The starting design is a nanobody that sits with all three CDR loops against its target, a KilA-N DNA-binding domain-containing protein from Bacteria candidate phyla.

Target: MQKSPVPTELIEEMIYLLRGRKVLLDFDLAVLYGVPTSRLNEQVKRNIERFPEDFLFRLTQEEHLHLISQNAISKHGGRRKLPYAFTEQGVAMLFIVTLN

Starting binder: QVQLQESGGGLVQAGGSLRLSCAASGRTFSTNRMGWYRQAPGKERELVATILPGGITNYADSVRGRFTIARDNAKNTVYLQMNSLNPEDTAVYYCNALEIRLSRSRIADYWGQGTQVTVSS

Predicted complex (target, then binder):
């Protein structure tokens, strides 16, 4: 018997259009993967030369405020660094660099 | 589309071991995040273990050190080895696959039907 997938409508709201590209923000990607955001960002940091700007970029303050003003993300968090955004190529590169 | 089929559940005595398997069909198993979740009667479904395409694993605190998740990309199969089982591990265990295709605005969860694990004292 084929099992029907559970609808994932909340996941659709995690995809943003920034700089003309569809992206996932680092904290949302970490939730989807079931790992801490810091674990994900460690892999980026270790392999930063493999993430050009069309794979991964850090939001500007203006981009961040824009998403907050649309109620797309929370403005809580204080002095944390601005989020990374991953393009499809960045997500694919993350798979490659997470090999131990 | 990904279809998932769990197997290996059953009745086991406390202190025993059990190995669950999840066979996946469809495209791109090797690029999917795989995971195991469980749901006991009257409780919310909870994460047990995840394994990323590159092999990084994560475990719930309640199972760390007792359970091991592994994947075999050649067989399109993910496993959960459960050791030192106790009655609180009794639940329906679900296999999960997460697929991300941003160019198509798609993030999709796929779930198996679940397999019952019952641990008697």
């Amino acid at each position: 018997m084929q099992k029907s997938p559970v609808p994932t409508e909340l996941i659709e709201e995690m995809i943003y259009l920034l700089r003309g590209r569809k992206v996932l923000l680092d904290f949302d990607l970490a939730v989807l993967y079931g790992v801490p955001t810091s674990r994900l960002n460690e892999q980026v940091k270790r392999n930063i030369e493999r993430f050009p700007e069309d794979f991964l970029f850090r939001l500007t303050q203006e981009e961040h405020l824009h998403l907050i003003s649309q109620n797309a993300i929370s403005k809580h968090g204080g002095r944390r660094k601005l989020p990374y955004a991953f393009t499809e190529q960045g997500v694919a590169m993350l798979f490659i660099v997470t090999l131990n | 589309q990904v279809q998932l089929q769990e197997s290996g559940g059953g009745l086991v005595q406390a202190g025993g071991s059990l190995r669950l398997s999840c066979a996946a069909s469809g495209r791109t198993f090797s690029t999917n995040r795989m995971g195991w979740y469980r749901q006991a009667p009257g409780k919310e479904r909870e994460l047990v273990a995840t394994i990323l395409p590159g092999g990084i694993t994560n475990y719930a605190d309640s199972v760390r050190g007792r359970f091991t998740i592994a994947r075999d990309n050649a067989k399109n199969t993910v496993y959960l080895q459960m050791n030192s089982l106790n009655p609180e591990d009794t639940a329906v265990y679900y296999c999960n696959a997460l697929e991300i295709r941003l160019s198509r605005s798609r993030i999709a969860d796929y779930w198996g039907q679940g397999t019952q694990v019952t641990v008697s004292s």

Numbering is sequential along each chain, not by antibody convention. All structures and binding effects here come from computation, not experiment.

In CDR3, binder I100, L102 and I107 cover a hydrophobic patch including target I11, I15, L24, L32 and Y33. CDR2 lies along target Y33 to V35 and reaches R39, Q43, F95 and T98, while CDR1 meets target L32, Y33 and F95. Each mutant is compared with its parent, the best design so far.

## Mutant 1

The edits are G54→I and L98→M. In CDR2, G54 grazes target F95, T98 and L99; in CDR3, L98 rests on target L32 and Y33.

As I read the prediction, the pair is a large loss for binding. No reliable pose emerges. Isoleucine may crowd a spot suited to glycine, but either edit could be responsible.

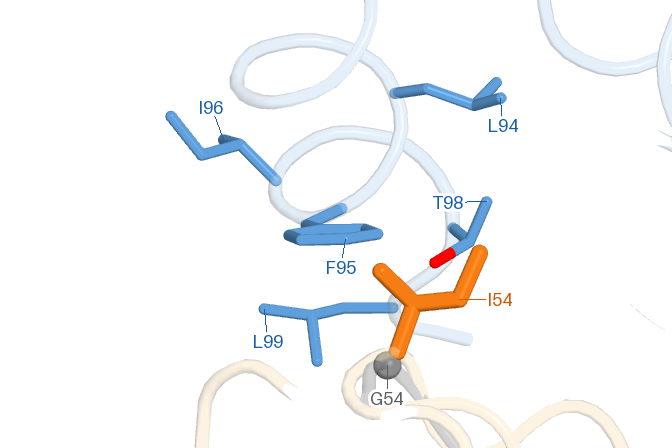
G54→I overlaid on the parent's pose near target F95, T98 and L99, with the old side chain gray, the new orange and target residues blue. In every panel, a dashed line is a polar contact in that particular model; the discussion ignores those that don't recur across predictions.

## Mutant 2

S30→I and N32→F alter CDR1 residues without steady target contacts. S103→A alters a CDR3 residue whose backbone hydrogen-bonds to target K22 and E88.

After these edits, the binder is predicted to bind tighter, and it becomes the parent. A103 keeps both backbone bonds, suggesting the hydroxyl is dispensable. I30 brushes target F95, F32 stays unengaged, and binder T50 moves its hydrogen bond from the backbone of target G34 to Y33. These contacts leave the gain unexplained.

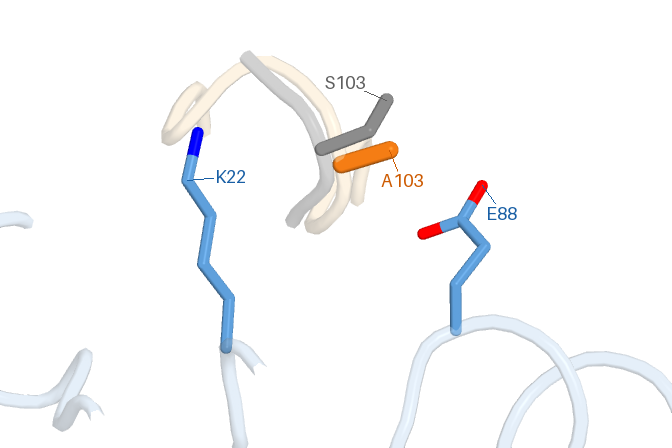
S103→A beside target K22 and E88.

## Mutant 3

G54→L joins two CDR3 edits, I107→L and D109→F. G54 skims the target's C-terminal end, I107 nestles among target I11, I15, L24 and L32, and D109 hydrogen-bonds to target S4.

Note the prediction: this trio makes binding much worse. L54 reaches target I96, L107 adds target M14, and F109 meets target V6 and I11. However, binder T50 loses target Y33 and G34, so the extra packing may come with a displaced CDR2.

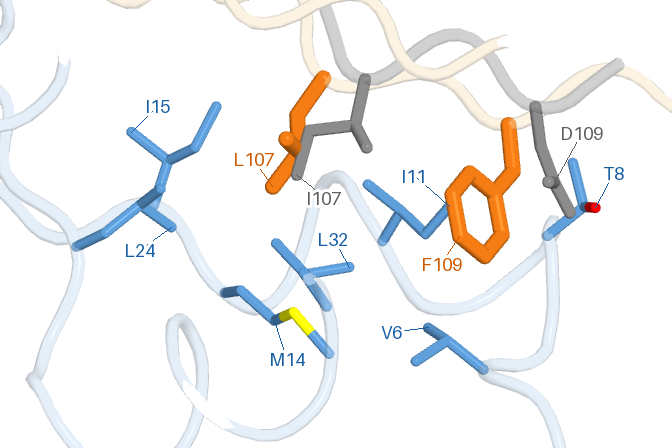
I107→L and D109→F among target V6, I11, M14, I15, L24 and L32.

## Mutant 4

T31→I in CDR1 accompanies G54→L. Both original residues lightly touch target F95.

The model says these edits greatly weaken the interface, and it finds no dependable pose. Bulk at binder position 54 is a recurring suspect.

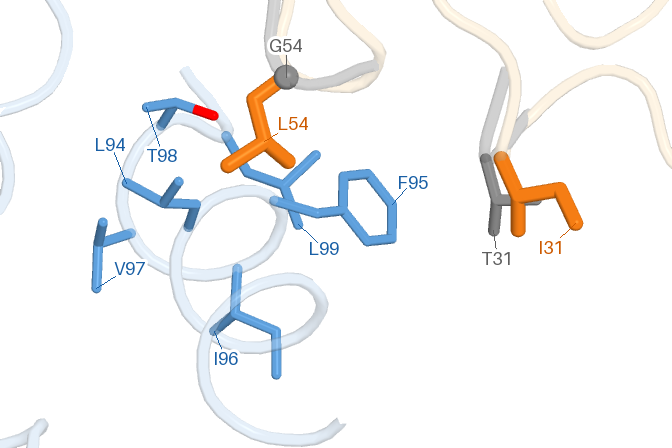
G54→L and T31→I overlaid on the parent's pose beside target L94 to L99.

## Mutant 5

The edits are R33→W, N58→W and I107→V. Binder R33 in CDR1 lies against target Y33, N58 in CDR2 hydrogen-bonds to the backbone of target G34, and I107 occupies the hydrophobic patch.

All three together: a far worse predicted binder. Its placement is uncertain. The tryptophans may be too large, and valine may underfill the patch.

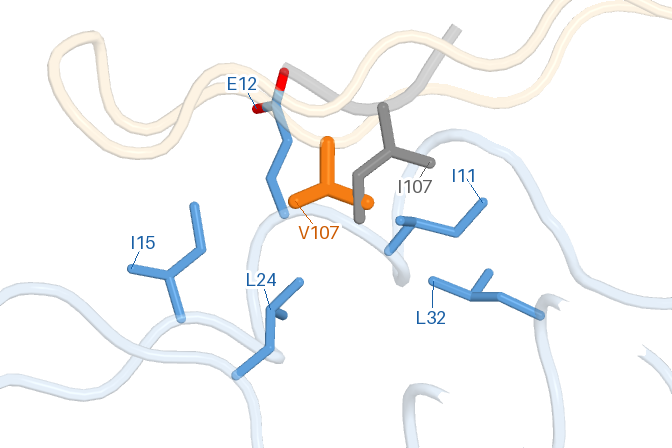
I107→V beside target I11, I15, L24 and L32.

## Mutant 6

I100→W and L102→Y put aromatic rings into CDR3. I100 contacts target L24 and Y33; L102 contacts target I15, K22 to L24, T87 and E88.

Assessed for binding, this mutant is expected to hold the target far less strongly than the parent. No trustworthy pose results; perhaps these sites cannot fit broad, rigid rings.

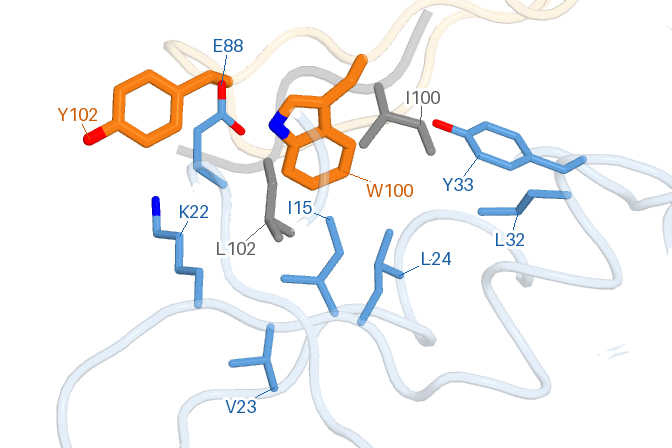
L102→Y and I100→W overlaid on the parent's pose near target I15, L24, Y33 and E88.

## Mutant 7

G54→S comes with S105→R. G54 sits lightly by target T98, and S105 in CDR3 hydrogen-bonds to target K22.

I read this as a large predicted loss for binding, with no settled pose. Arginine may repel the target's lysine, or even serine may disturb a loop shape that needs glycine.

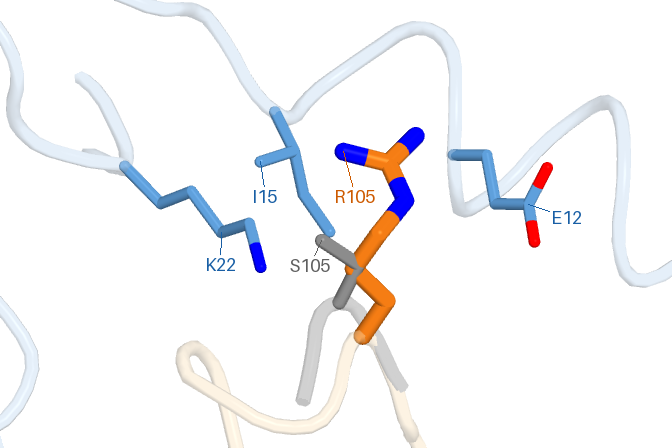
S105→R near target E12, I15 and K22.

## Mutant 8

R106→S and D109→F remove two CDR3 charges. R106 forms a salt bridge with target E12, and D109 hydrogen-bonds to target S4.

After both edits, modelled binding is tighter, and this becomes the parent. S106 only grazes target I15, while F109 settles against target P5, I11 and L32. The backbone of binder G54 gains a hydrogen bond to target T98, and binder L98 regains target Y33. Wider hydrophobic coverage plausibly outweighs the lost polar contacts, though neither edit is tested alone.

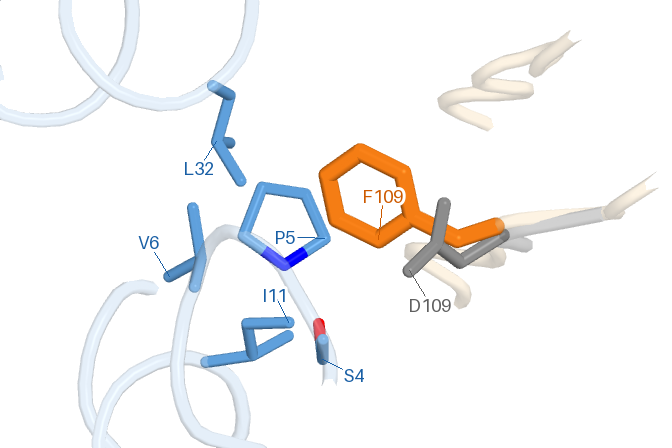
D109→F near target S4, P5, I11 and L32.

## Mutant 9

The edits are G54→L and I107→L. G54 now has its backbone bond to target T98, and I107 still spans the hydrophobic patch.

The computed verdict is that they make binding much worse. L54 keeps that bond and packs against target Q43, L94, V97 and T98. But L107 loses target I15 and L24, and binder T50 again loses target Y33 and G34. Local packing seems to be bought at the expense of overall fit.

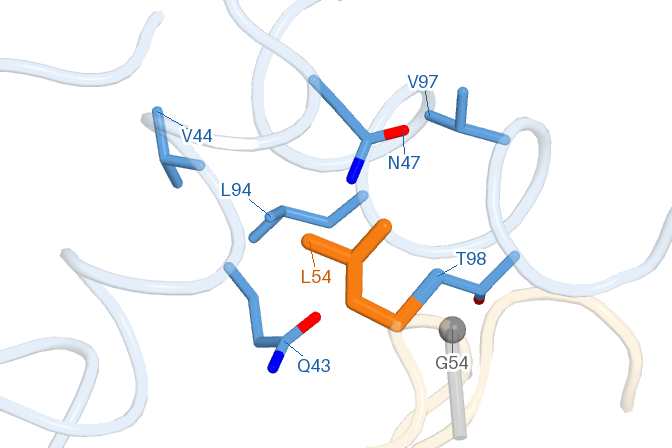
G54→L near target Q43, L94, V97 and T98, with the parent overlaid on the mutant's pose.

## Mutant 10

L52→S and G55→N both lie in CDR2. L52 leans on target Y33, and G55 brushes target T98.

The model says the pair sharply weakens the interface. Both new residues merely graze target T98, and binder T50 and F109 each lose a packing contact. Uncovering the target's tyrosine ring is a likely cost.

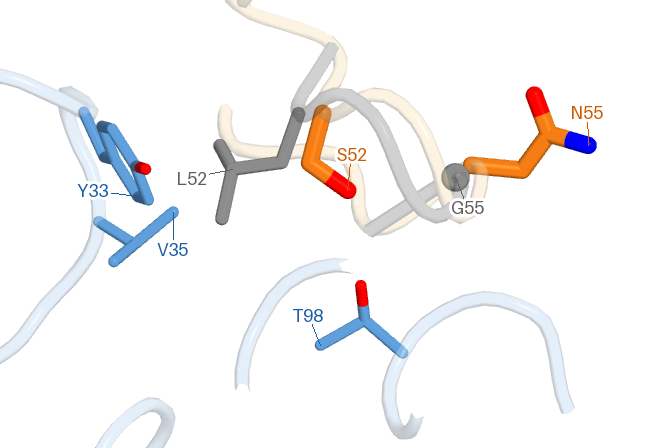
L52→S and G55→N near target Y33, V35 and T98.

## Mutant 11

The edits are L98→F, S106→T and I107→D. Binder L98 rests on target L32 and Y33, S106 skims target I15, and I107 fills the hydrophobic patch.

This combination: a much poorer predicted binder. There is no reliable pose to inspect, but burying aspartate's charge among nonpolar side chains is probably expensive.

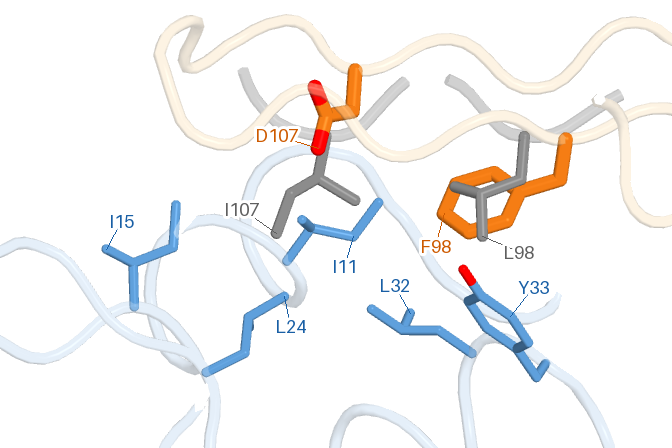
I107→D and L98→F beside target I11, I15, L24, L32 and Y33.

## Mutant 12

Here we have I56→G, A103→S and F109→L. I56 in CDR2 touches target R39, Q43 and T98; A103 bonds to target K22 and E88; F109 covers target P5, I11 and L32.

This mutant is computed to bind far less strongly than the parent. S103 keeps the backbone bonds, but G56 only brushes target R39, and L109 retains just target I11. Lost packing at two sites probably explains the drop.

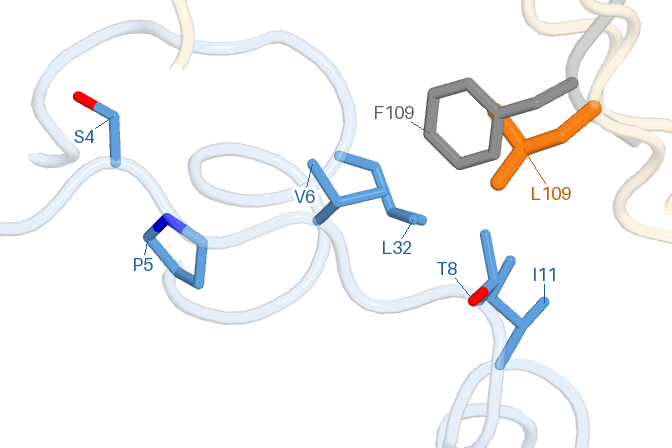
F109→L near target P5, I11 and L32.

## Mutant 13

G54→S accompanies L98→I. The glycine bonds to target T98, and the leucine contacts target L32 and Y33.

As I see the prediction, this is a heavy loss for binding. S54 touches target T98 without the hydrogen bond, and binder I98 loses target Y33. Backbone freedom and side-chain branching may both matter.

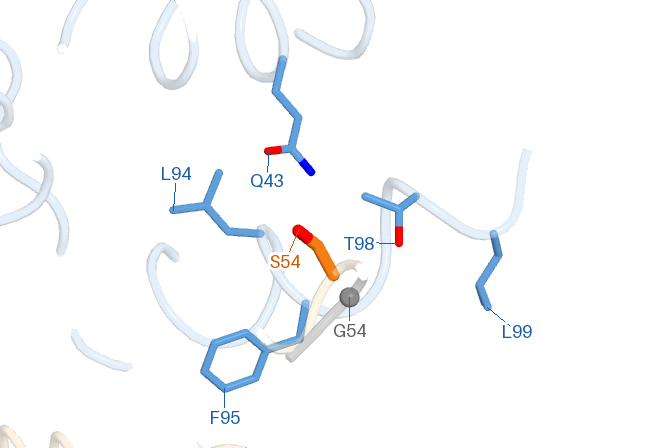
G54→S near target Q43, F95 and T98.

## Mutant 14

The edits are P53→Y, G55→Y and F109→L. In CDR2, P53 rests on target F95 and G55 grazes target T98; F109 covers target P5, I11 and L32.

After these edits, the binder is expected to bind much more loosely. Y53 still meets target F95, but Y55 and L109 make no lasting contact. Binder T50 and G54 lose their hydrogen bonds, suggesting CDR2 has shifted.

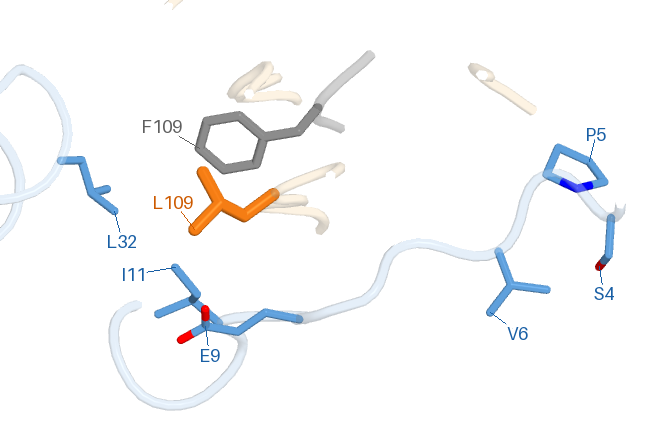
F109→L beside target P5, V6, I11 and L32.

## Mutant 15

G54→Y and I100→Y replace the glycine bonded to target T98 and the isoleucine against target L24 and Y33.

The prediction to note is that these tyrosines make binding far worse. No convincing pose appears; crowding at either site would fit the earlier results.

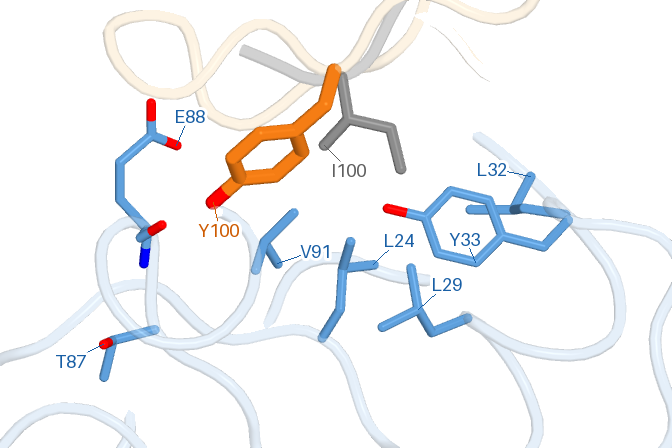
I100→Y overlaid on the parent's pose near target L24, L29, L32 and Y33.

## Mutant 16

T31→I accompanies N58→D. T31 now rests on target F95, while N58 hydrogen-bonds to the backbone of target G34 and touches target V35.

The model says these edits strengthen the interface, and both are kept. I31 only brushes target F95, and D58 lightly touches target K3, G34 to P36, and R39. The binder's framework gains contacts: E44 hydrogen-bonds to target S4, R45 meets target P5, and L47 forms a backbone-to-backbone bond with target K3. Meanwhile, binder G54 loses its bond and F109 leaves target P5. Aspartate may suit the nearby positive charges and help draw in the target's N-terminus, but the two edits cannot be separated.

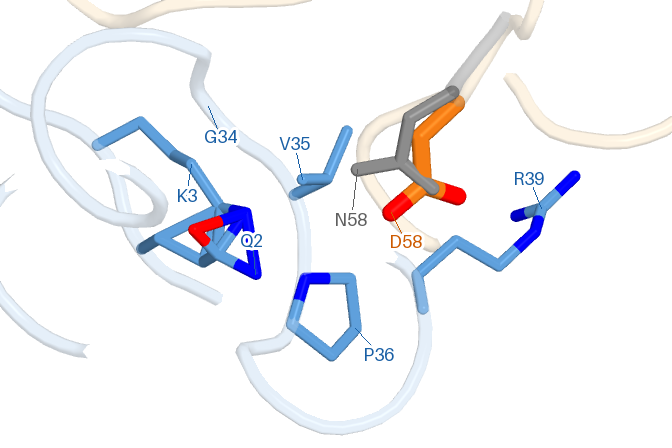
N58→D near target K3, G34, V35, P36 and R39.

## The final design

Mutant 16 is the best overall, predicted to bind far better than the start. It carries S30→I, T31→I, N32→F, N58→D, S103→A, R106→S and D109→F.

Final binder: QVQLQESGGGLVQAGGSLRLSCAASGRTFIIFRMGWYRQAPGKERELVATILPGGITDYADSVRGRFTIARDNAKNTVYLQMNSLNPEDTAVYYCNALEIRLARSSIAFYWGQGTQVTVSS

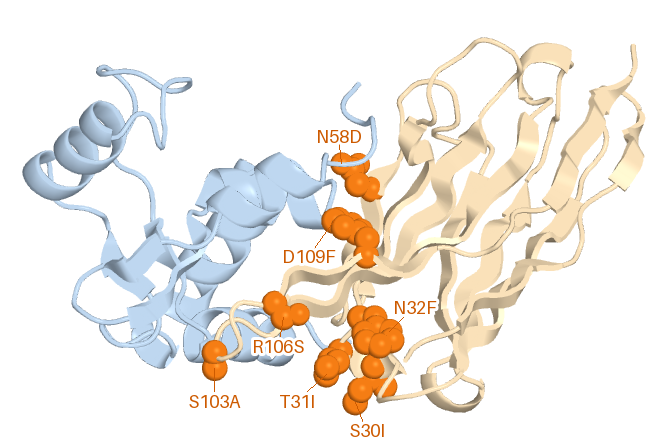
The final complex, with the target pale blue, the binder pale orange and side chains changed from the start as orange spheres.

The predictions favor aliphatic side chains at binder L98, I100, L102 and I107, plus phenylalanine at 109, to cover target I11, I15, L24, L32 and Y33. In CDR2, they favor nonpolar L52, P53 and I56 against target Y33, F95 and T98, respectively. Small residues at binder 103 and 105 hydrogen-bond to target K22, binder T50 holds the target's backbone, and the framework engages target K3 to P5, with an acidic residue accommodated at binder 58.

Keeping binder G54 looks safest, since every mutant replacing it is predicted to be far worse, although each carries other edits. With the same caveat, the predictions discourage large rings at binder 100 and 102, charge at 107, and smaller side chains at 52, 56 and 109.